Scientist: The target is a DUF4440 domain-containing protein from Massilia: MLAAFGGALAAEQATPSGRGAVVTPTRNVLIFTKLENDWFDAIQRHDAQAIRRYVTDDFEIRSSPVPGVPTALADALGQWSRQPAMHASVAQMAVHEYGDLMLVSFKWTLAEGDAARSYFVVDAWKRAGTDWKAAVRYAAPVDENAAAVPGTVVPDIQSLRKKP

The starting minibinder is: INTDYAQESPNGNLYYVEIEEKGKDIVITVYDLNNGGKPILVKVAEIKDMKKQYPDVDDLFDAITEIVDSIISEYEAQ

Here is the predicted structure of the unmutated complex.
């Protein structure tokens, strides 16, 4: 949290919100959930000018089929301009703060009519003045039948009793 | 606002938090992942009341954050 208000500026920059040493993720998750949804809403409106407020000029996408070849911003804008209307949900977000860089990961579910697909997404957000802009999106389709990534522990969050 | 995430308390205990707009309400549910994932508390507030009290989105997010942190803190103080 202090890095978001000035980093090595741990000396209070006269900010009244100088939170204590204990930082919880809730506020960052709320902030970046909103940013991710607002960015998607701009894409859904096909509003290239609004989209550019959420991304850096050198923004790129890396995807699992060919991770070594980026989709540059100009190409992404072309693809988004042809994107059909969809509903999006963001779930299971994590935000890791590294000074002026935020790594934001989530499960992204996109629905078009009755069809839905999910993606594991990691967005690298860079500070731009008092705002954030996404610089790189990494994305891969979720395959529920795939073997777990080596070294991972897959928690059973389905055992949570939140369902009706 | 619809989001969910894992949160570790200062004591190292792991929780899962859901923040969801359901109808007219903001519903905050916290689960204790170290105790079978059962919910420890559900808080409900009307969306319009929250937005009226906290019209600036930054203030609204701070208020929600304080609710989540207090749920966990009070639970751990028992």
């Amino acid at each position: 949290m202090l890095a978001a208000f000035g980093g090595a500026l741990a000396a209070e920059q006269a900010t009244p919100s100088g939170r204590g040493a204990v930082v919880t993720p809730t506020r960052n998750v709320l902030i970046f959930t909103k940013l991710e949804n607002d960015w998607f809403d701009a894409i859904q409106r096909h509003d290239a000018q609004a989209i550019r407020r959420y991304v850096t000029d050198d923004f790129e996408i890396r995807s699992s089929p060919v991770p070594g070849v980026p989709t540059a911003l100009a190409d992404a804008l072309g693809q988004w301009s042809r994107q059909p209307a969809m509903h999006a949900s963001v779930a299971q977000m994590a935000v890791h703060e590294y000074g002026d860089l935020m790594l934001v990961s989530f499960k992204w579910t996109l629905a078009e009519g009755d069809a839905a697909r999910s993606y594991f997404v990691v967005d690298a957000w860079k500070r731009a003045g008092t705002d954030w802009k996404a610089a790189v999106r990494y994305a891969a389709p979720v395959d529920e039948n795939a073997a777990a990534v080596p070294g991972t522990v897959v928690p059973d969050i389905q055992s949570l009793r939140k369902k009706p | 606002i619809n989001t969910d995430y894992a949160q570790e308390s200062p004591n190292g205990n792991l929780y899962y938090v859901e923040i969801e707009e359901k109808g007219k309400d903001i519903v905050i549910t916290v689960y204790d992942l170290n105790n079978g994932g059962k919910p420890i508390l559900v808080k409900v507030a009307e969306i319009k009341d929250m937005k009226k009290q906290y019209p600036d989105v930054d203030d609204l997010f701070d208020a929600i954050t304080e609710i989540v942190d207090s749920i966990i803190s009070e639970y751990e103080a028992q």

Where do they meet?

Colleague: The binder's first strand and helix lie against the target's T26 to K34 helix. That strand also pairs with target Q92 and M93, while the next strands reach target L160. All structures and binding changes here are computed predictions, not measurements.

Scientist: Take T to V at binder position 3, which touches target V29 and hydrogen-bonds to T33. How does the mutant compare?

Colleague: It is predicted to bind more tightly and becomes the baseline. Valine loses the hydrogen bond but touches target V29, L30 and T33, suggesting this patch prefers a small hydrophobic group.

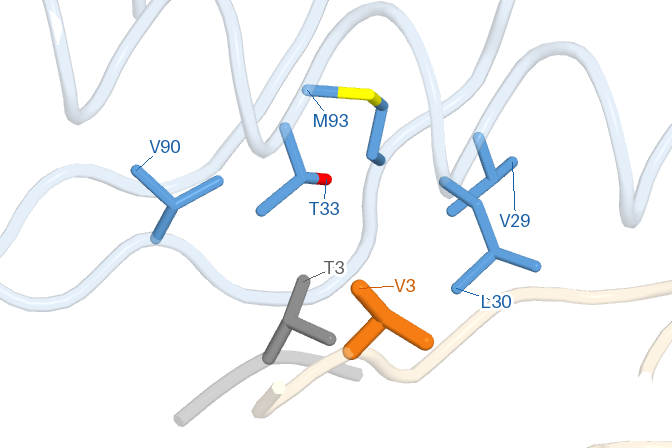
T to V at position 3 near target V29, L30 and T33, with the old side chain gray, the new one orange and target residues blue. These views use one predicted model apiece and draw its polar contacts as dashes; the discussion ignores those that don't recur across predictions.

Scientist: Should D to T at position 4 go forward? The aspartate rests against target A91 and Q92, with backbone bonds to Q92 and M93.

Colleague: Optional; predicted binding seems unaffected, so the baseline stays. Threonine loses the packing but keeps the backbone pairing, which probably matters more.

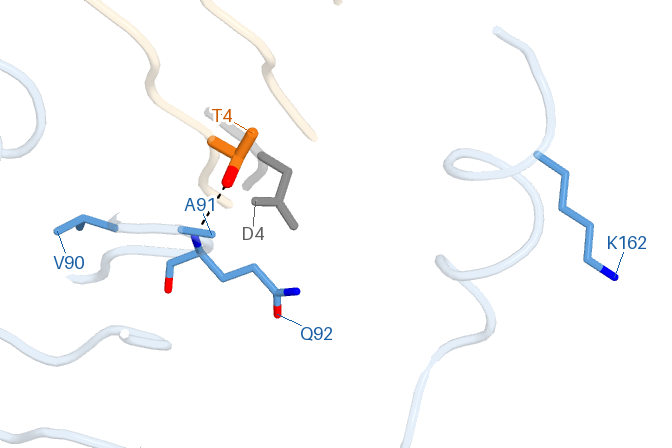
D to T at position 4, beside target A91 and Q92.

Scientist: Up, down or flat for E to R at 20, Y to F at 31, F to Y at 61 and I to V at 64? E20 has no lasting contact, Y31 meets target L160 and R161, F61 target L30, I31 and K34, and I64 target L30.

Colleague: Sharply down in the prediction, with no reliable bound arrangement. Disturbed hydrophobic packing is plausible, but no substitution can be singled out.

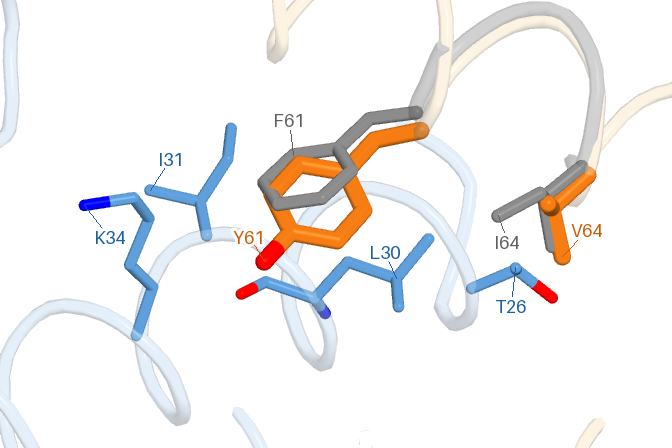
F to Y at 61 and I to V at 64, overlaid on the baseline pose near target L30, I31 and K34.

Scientist: Is a mutant with Y to D at 16, E to I at 20, V to D at 57 and E to D at 66 the better binder? Only Y16 has a steady contact, with target L160.

Colleague: No, predicted worse. The binder shifts, D16 only grazes target L160 and binder Y31 loses it. Charge beside that leucine may be partly responsible.

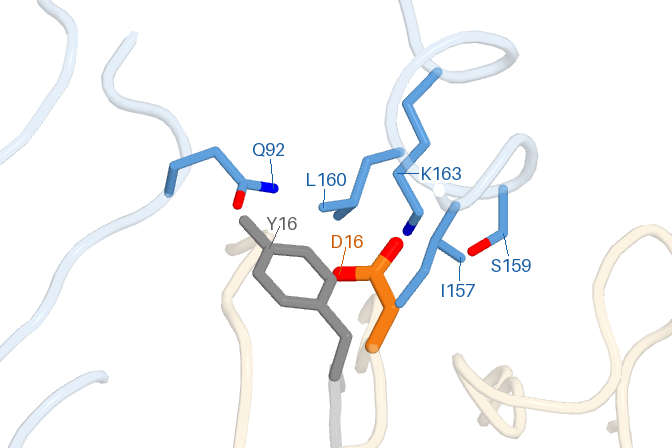
Y to D at position 16, near target Q92 and L160.

Scientist: What comes of D to S at 4, Q to K at 7, T to S at 29 and Y to F at 54? D4 pairs with the target backbone, Q7 hydrogen-bonds to target T26, and the others lack steady contacts.

Colleague: A predicted reduction. S4 keeps the pairing, but K7 merely brushes target T24 and T26. The lost hydrogen bond is one suspect.

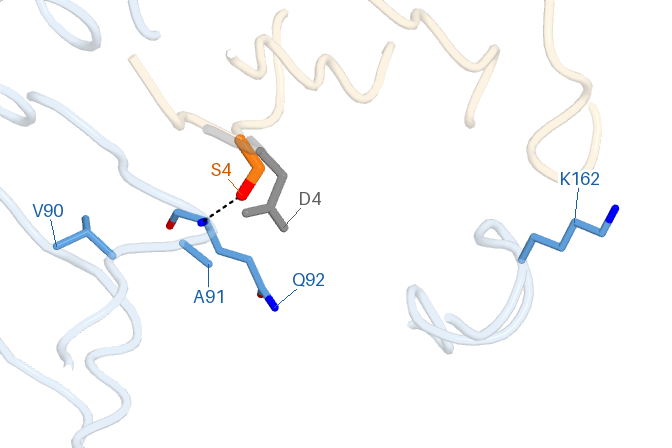
D to S at position 4, beside target A91 and Q92.

Scientist: How does E to K at 18 compare? The glutamate lies against target K162.

Colleague: It is expected to bind about as the baseline does. Lysine hydrogen-bonds to the backbone of target L160, apparently an even trade.

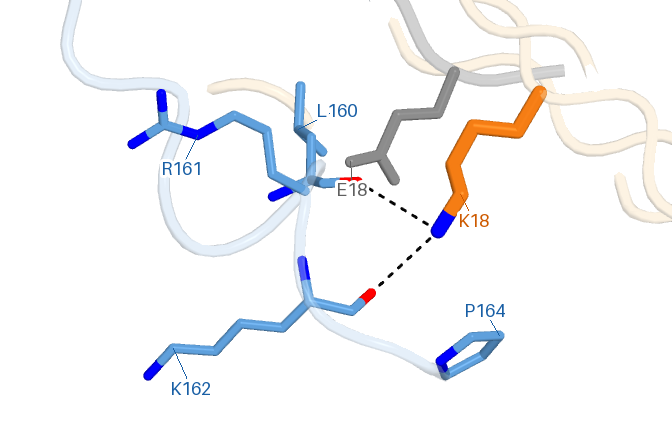
E to K at position 18, near target L160 and K162.

Scientist: Should V to Y at 3 go forward? The valine touches target V29, L30 and T33.

Colleague: No; it is predicted to undermine binding severely. No convincing complex emerges, probably because the ring is too bulky against the target helix.

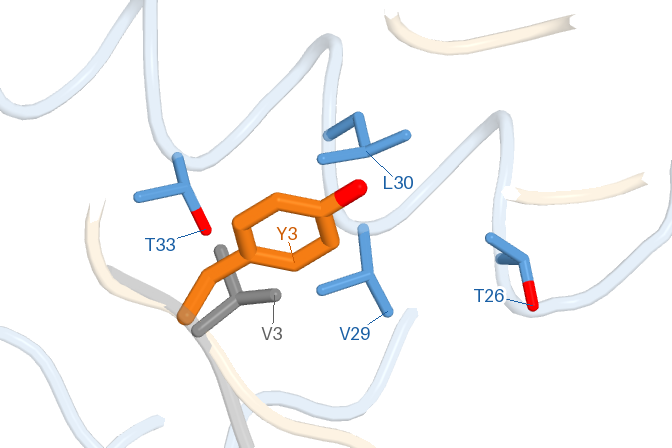
V to Y at position 3, overlaid on the baseline pose by target V29, L30 and T33.

Scientist: Up, down or flat for Q to E at 7, which hydrogen-bonds to target T26?

Colleague: Far down, by prediction, and its placement is uncertain. Glutamate has a similar shape but adds charge and cannot donate a side-chain hydrogen bond; either could matter.

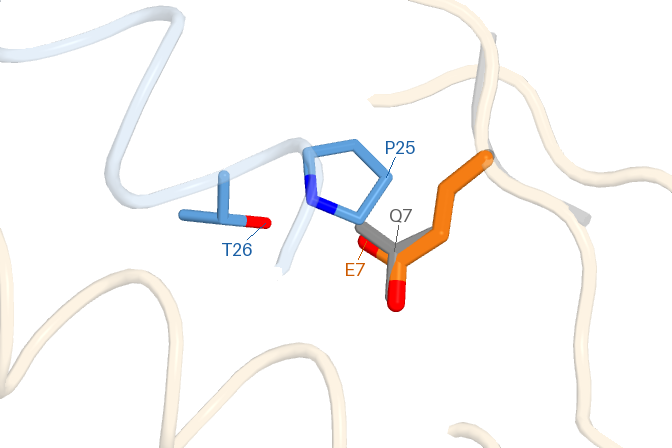
Q to E at position 7, overlaid on the baseline pose by target P25 and T26.

Scientist: Does Y to I at 16, against target L160, make a better binder?

Colleague: No, predicted worse. Isoleucine still touches that leucine, but the binder shifts. Hydrophobicity alone seems insufficient; the broad ring may fit better.

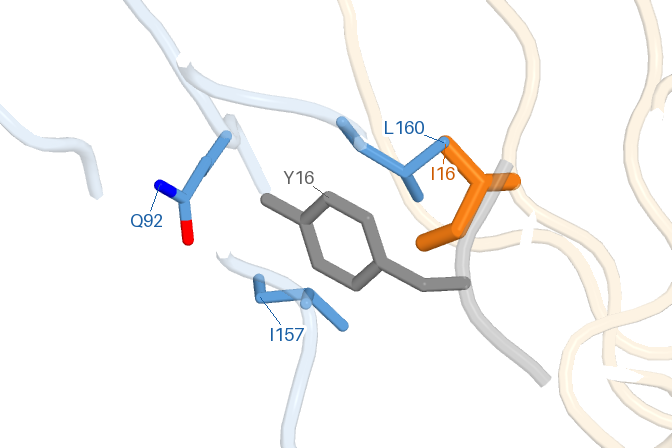
Y to I at position 16, near target Q92 and L160.

Scientist: What comes of Y to D at 5? The tyrosine covers target T26 and V29 and hydrogen-bonds to T26.

Colleague: A large predicted reduction, with no dependable docking. A short, charged side chain probably cannot replace the ring's packing.

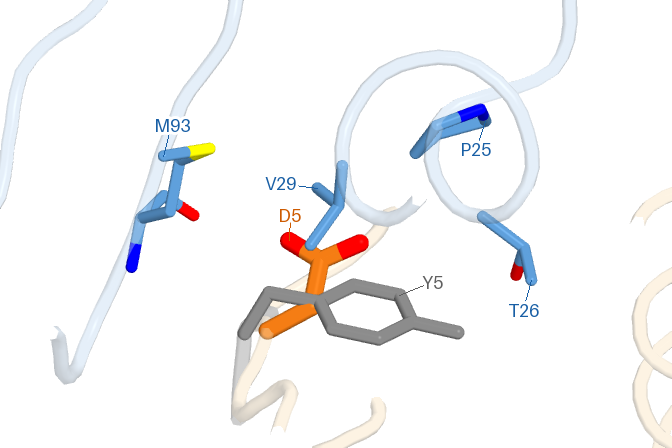
Y to D at position 5, overlaid on the baseline pose by target T26 and V29.

Scientist: How about Q to Y at 7, Y to F at 16, G to F at 37 and I to T at 64? Q7 bonds to target T26, Y16 touches target L160, G37 grazes it, and I64 meets target L30.

Colleague: Modelled binding is much weaker, without a trustworthy pose. Several contact regions change together, so the cause stays open.

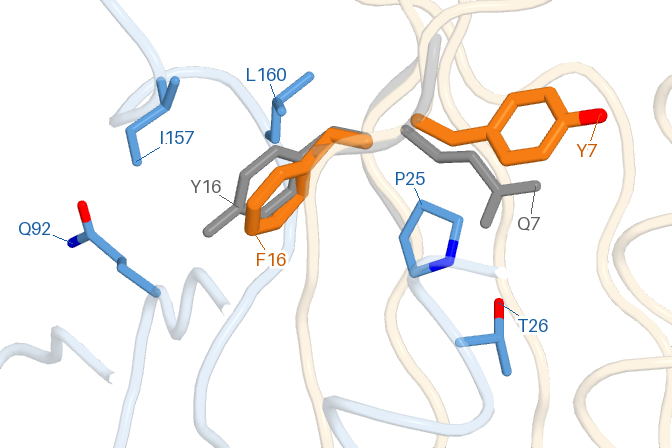
Q to Y at 7 and Y to F at 16, overlaid on the baseline pose near target T26 and L160.

Scientist: Should E to H at 18, beside target K162, go forward?

Colleague: Optional; computed binding seems unaffected. Histidine holds no steady contact, so the glutamate's probably contributes little here.

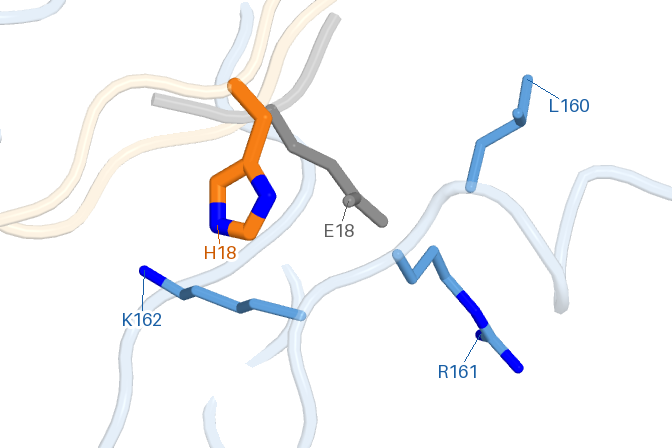
E to H at position 18, near target R161 and K162.

Scientist: And E to I at that same position: up, down or flat?

Colleague: Predicted flat. Isoleucine leans on target R161 instead. This baseline seems tolerant at 18, and keeps its glutamate.

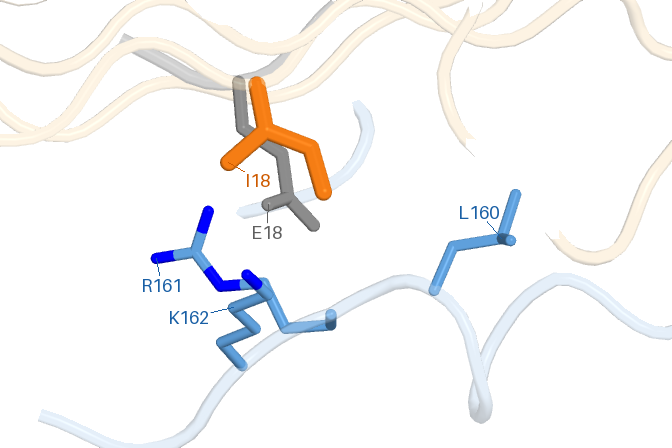
E to I at position 18, near target R161 and K162.

Scientist: Do D to T at 4, S to I at 9, V to I at 17 and V to E at 57 make a better binder? Only D4 has steady contacts, around target Q92.

Colleague: Yes, predicted better, and this becomes the baseline. T4 keeps the pairing, the isoleucines make no lasting target contact, and E57 forms a salt bridge with target K34. As the binder shifts, Y5 reaches target M93, Q7 the target's T24 backbone, and Y16 target Q92. The salt bridge may help, but its effect isn't isolated.

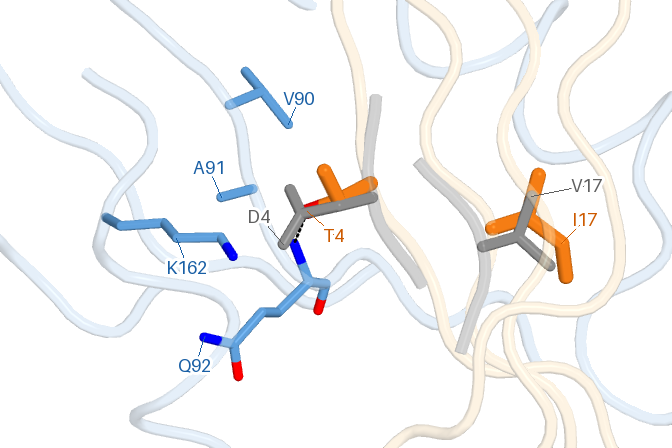
D to T at 4 and V to I at 17, with target A91 and Q92.

Scientist: What comes of I to M at 64, against target L30?

Colleague: A predicted reduction. Methionine keeps that contact, but the binder moves, gaining some contacts while Y5 loses target M93 and P39 loses target L160. Compact isoleucine may seat the helix better.

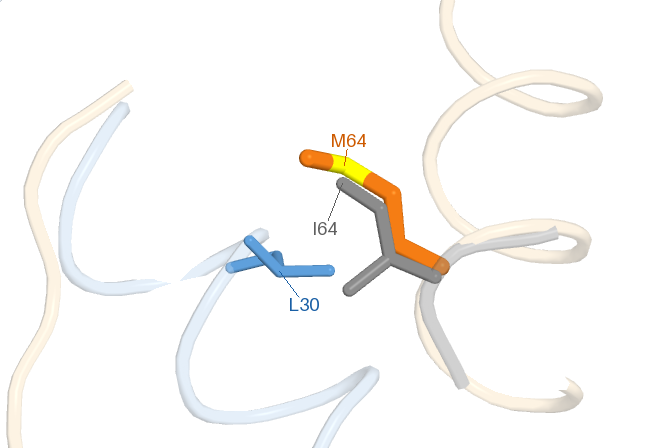
I to M at position 64 by target L30, with the old binder overlaid on the new pose.

Scientist: How does E to K at 18 compare on this baseline, where the glutamate only skims target L160?

Colleague: It is predicted to bind more weakly. Lysine finds no steady partner, and the binder's Y5 contact with target M93 and E57 salt bridge disappear. Why is unclear, but a substitution's earlier neutrality need not carry over.

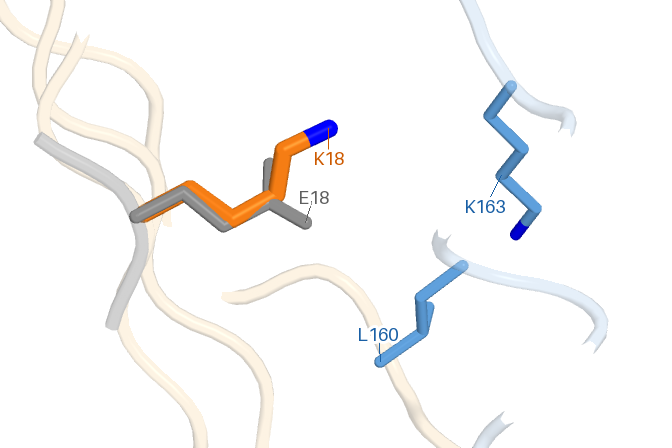
E to K at position 18, near target L160 and K163.

Scientist: Should V to Y at 3, E to R at 18, E to G at 57 and D to N at 58 go forward? V3 touches target V29 and T33, E18 skims target L160, and E57 and D58 form salt bridges with target K34 and R27.

Colleague: No; predicted binding falls steeply, with no credible pose. Tyrosine at 3 was damaging alone, and removing the acidic partners may add to that.

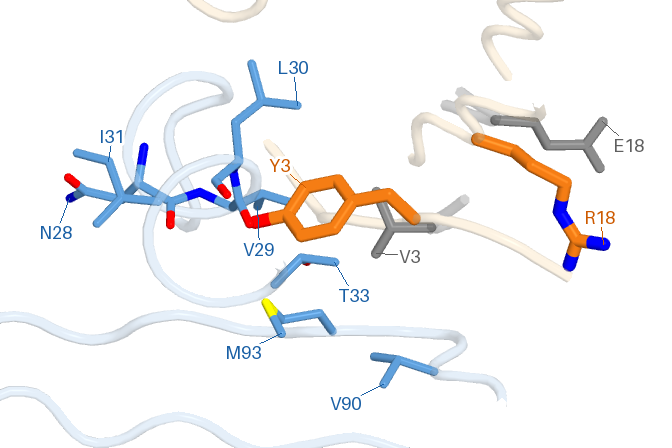
V to Y at 3 and E to R at 18, overlaid on the baseline pose with target V29, L30 and T33.

Scientist: Which design comes out best?

Colleague: The one carrying V3, T4, I9, I17 and E57, predicted to bind far better than the start: INVTYAQEIPNGNLYYIEIEEKGKDIVITVYDLNNGGKPILVKVAEIKDMKKQYPDEDDLFDAITEIVDSIISEYEAQ

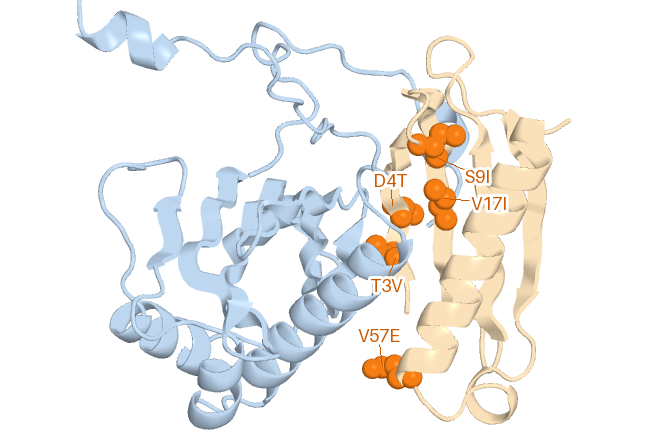
The final complex, with the target pale blue, the binder pale orange and side chains changed from the start as orange spheres.

Scientist: So what does this target want?

Colleague: The predictions favor a small hydrophobic residue at binder position 3, backbone pairing at 4, and tyrosine at 5 and glutamine at 7 around target T26. They favor tyrosine at 16 against target L160 and isoleucine at 64 against target L30. The best model also has binder Y31 on L160, F61 on the target helix, and acidic residues at 57, 58 and 62 facing target K34 and R27, though none of these is tested alone. Avoid bulk at 3, negative charge at 5 or 7 and, in the final design, methionine at 64 or lysine at 18.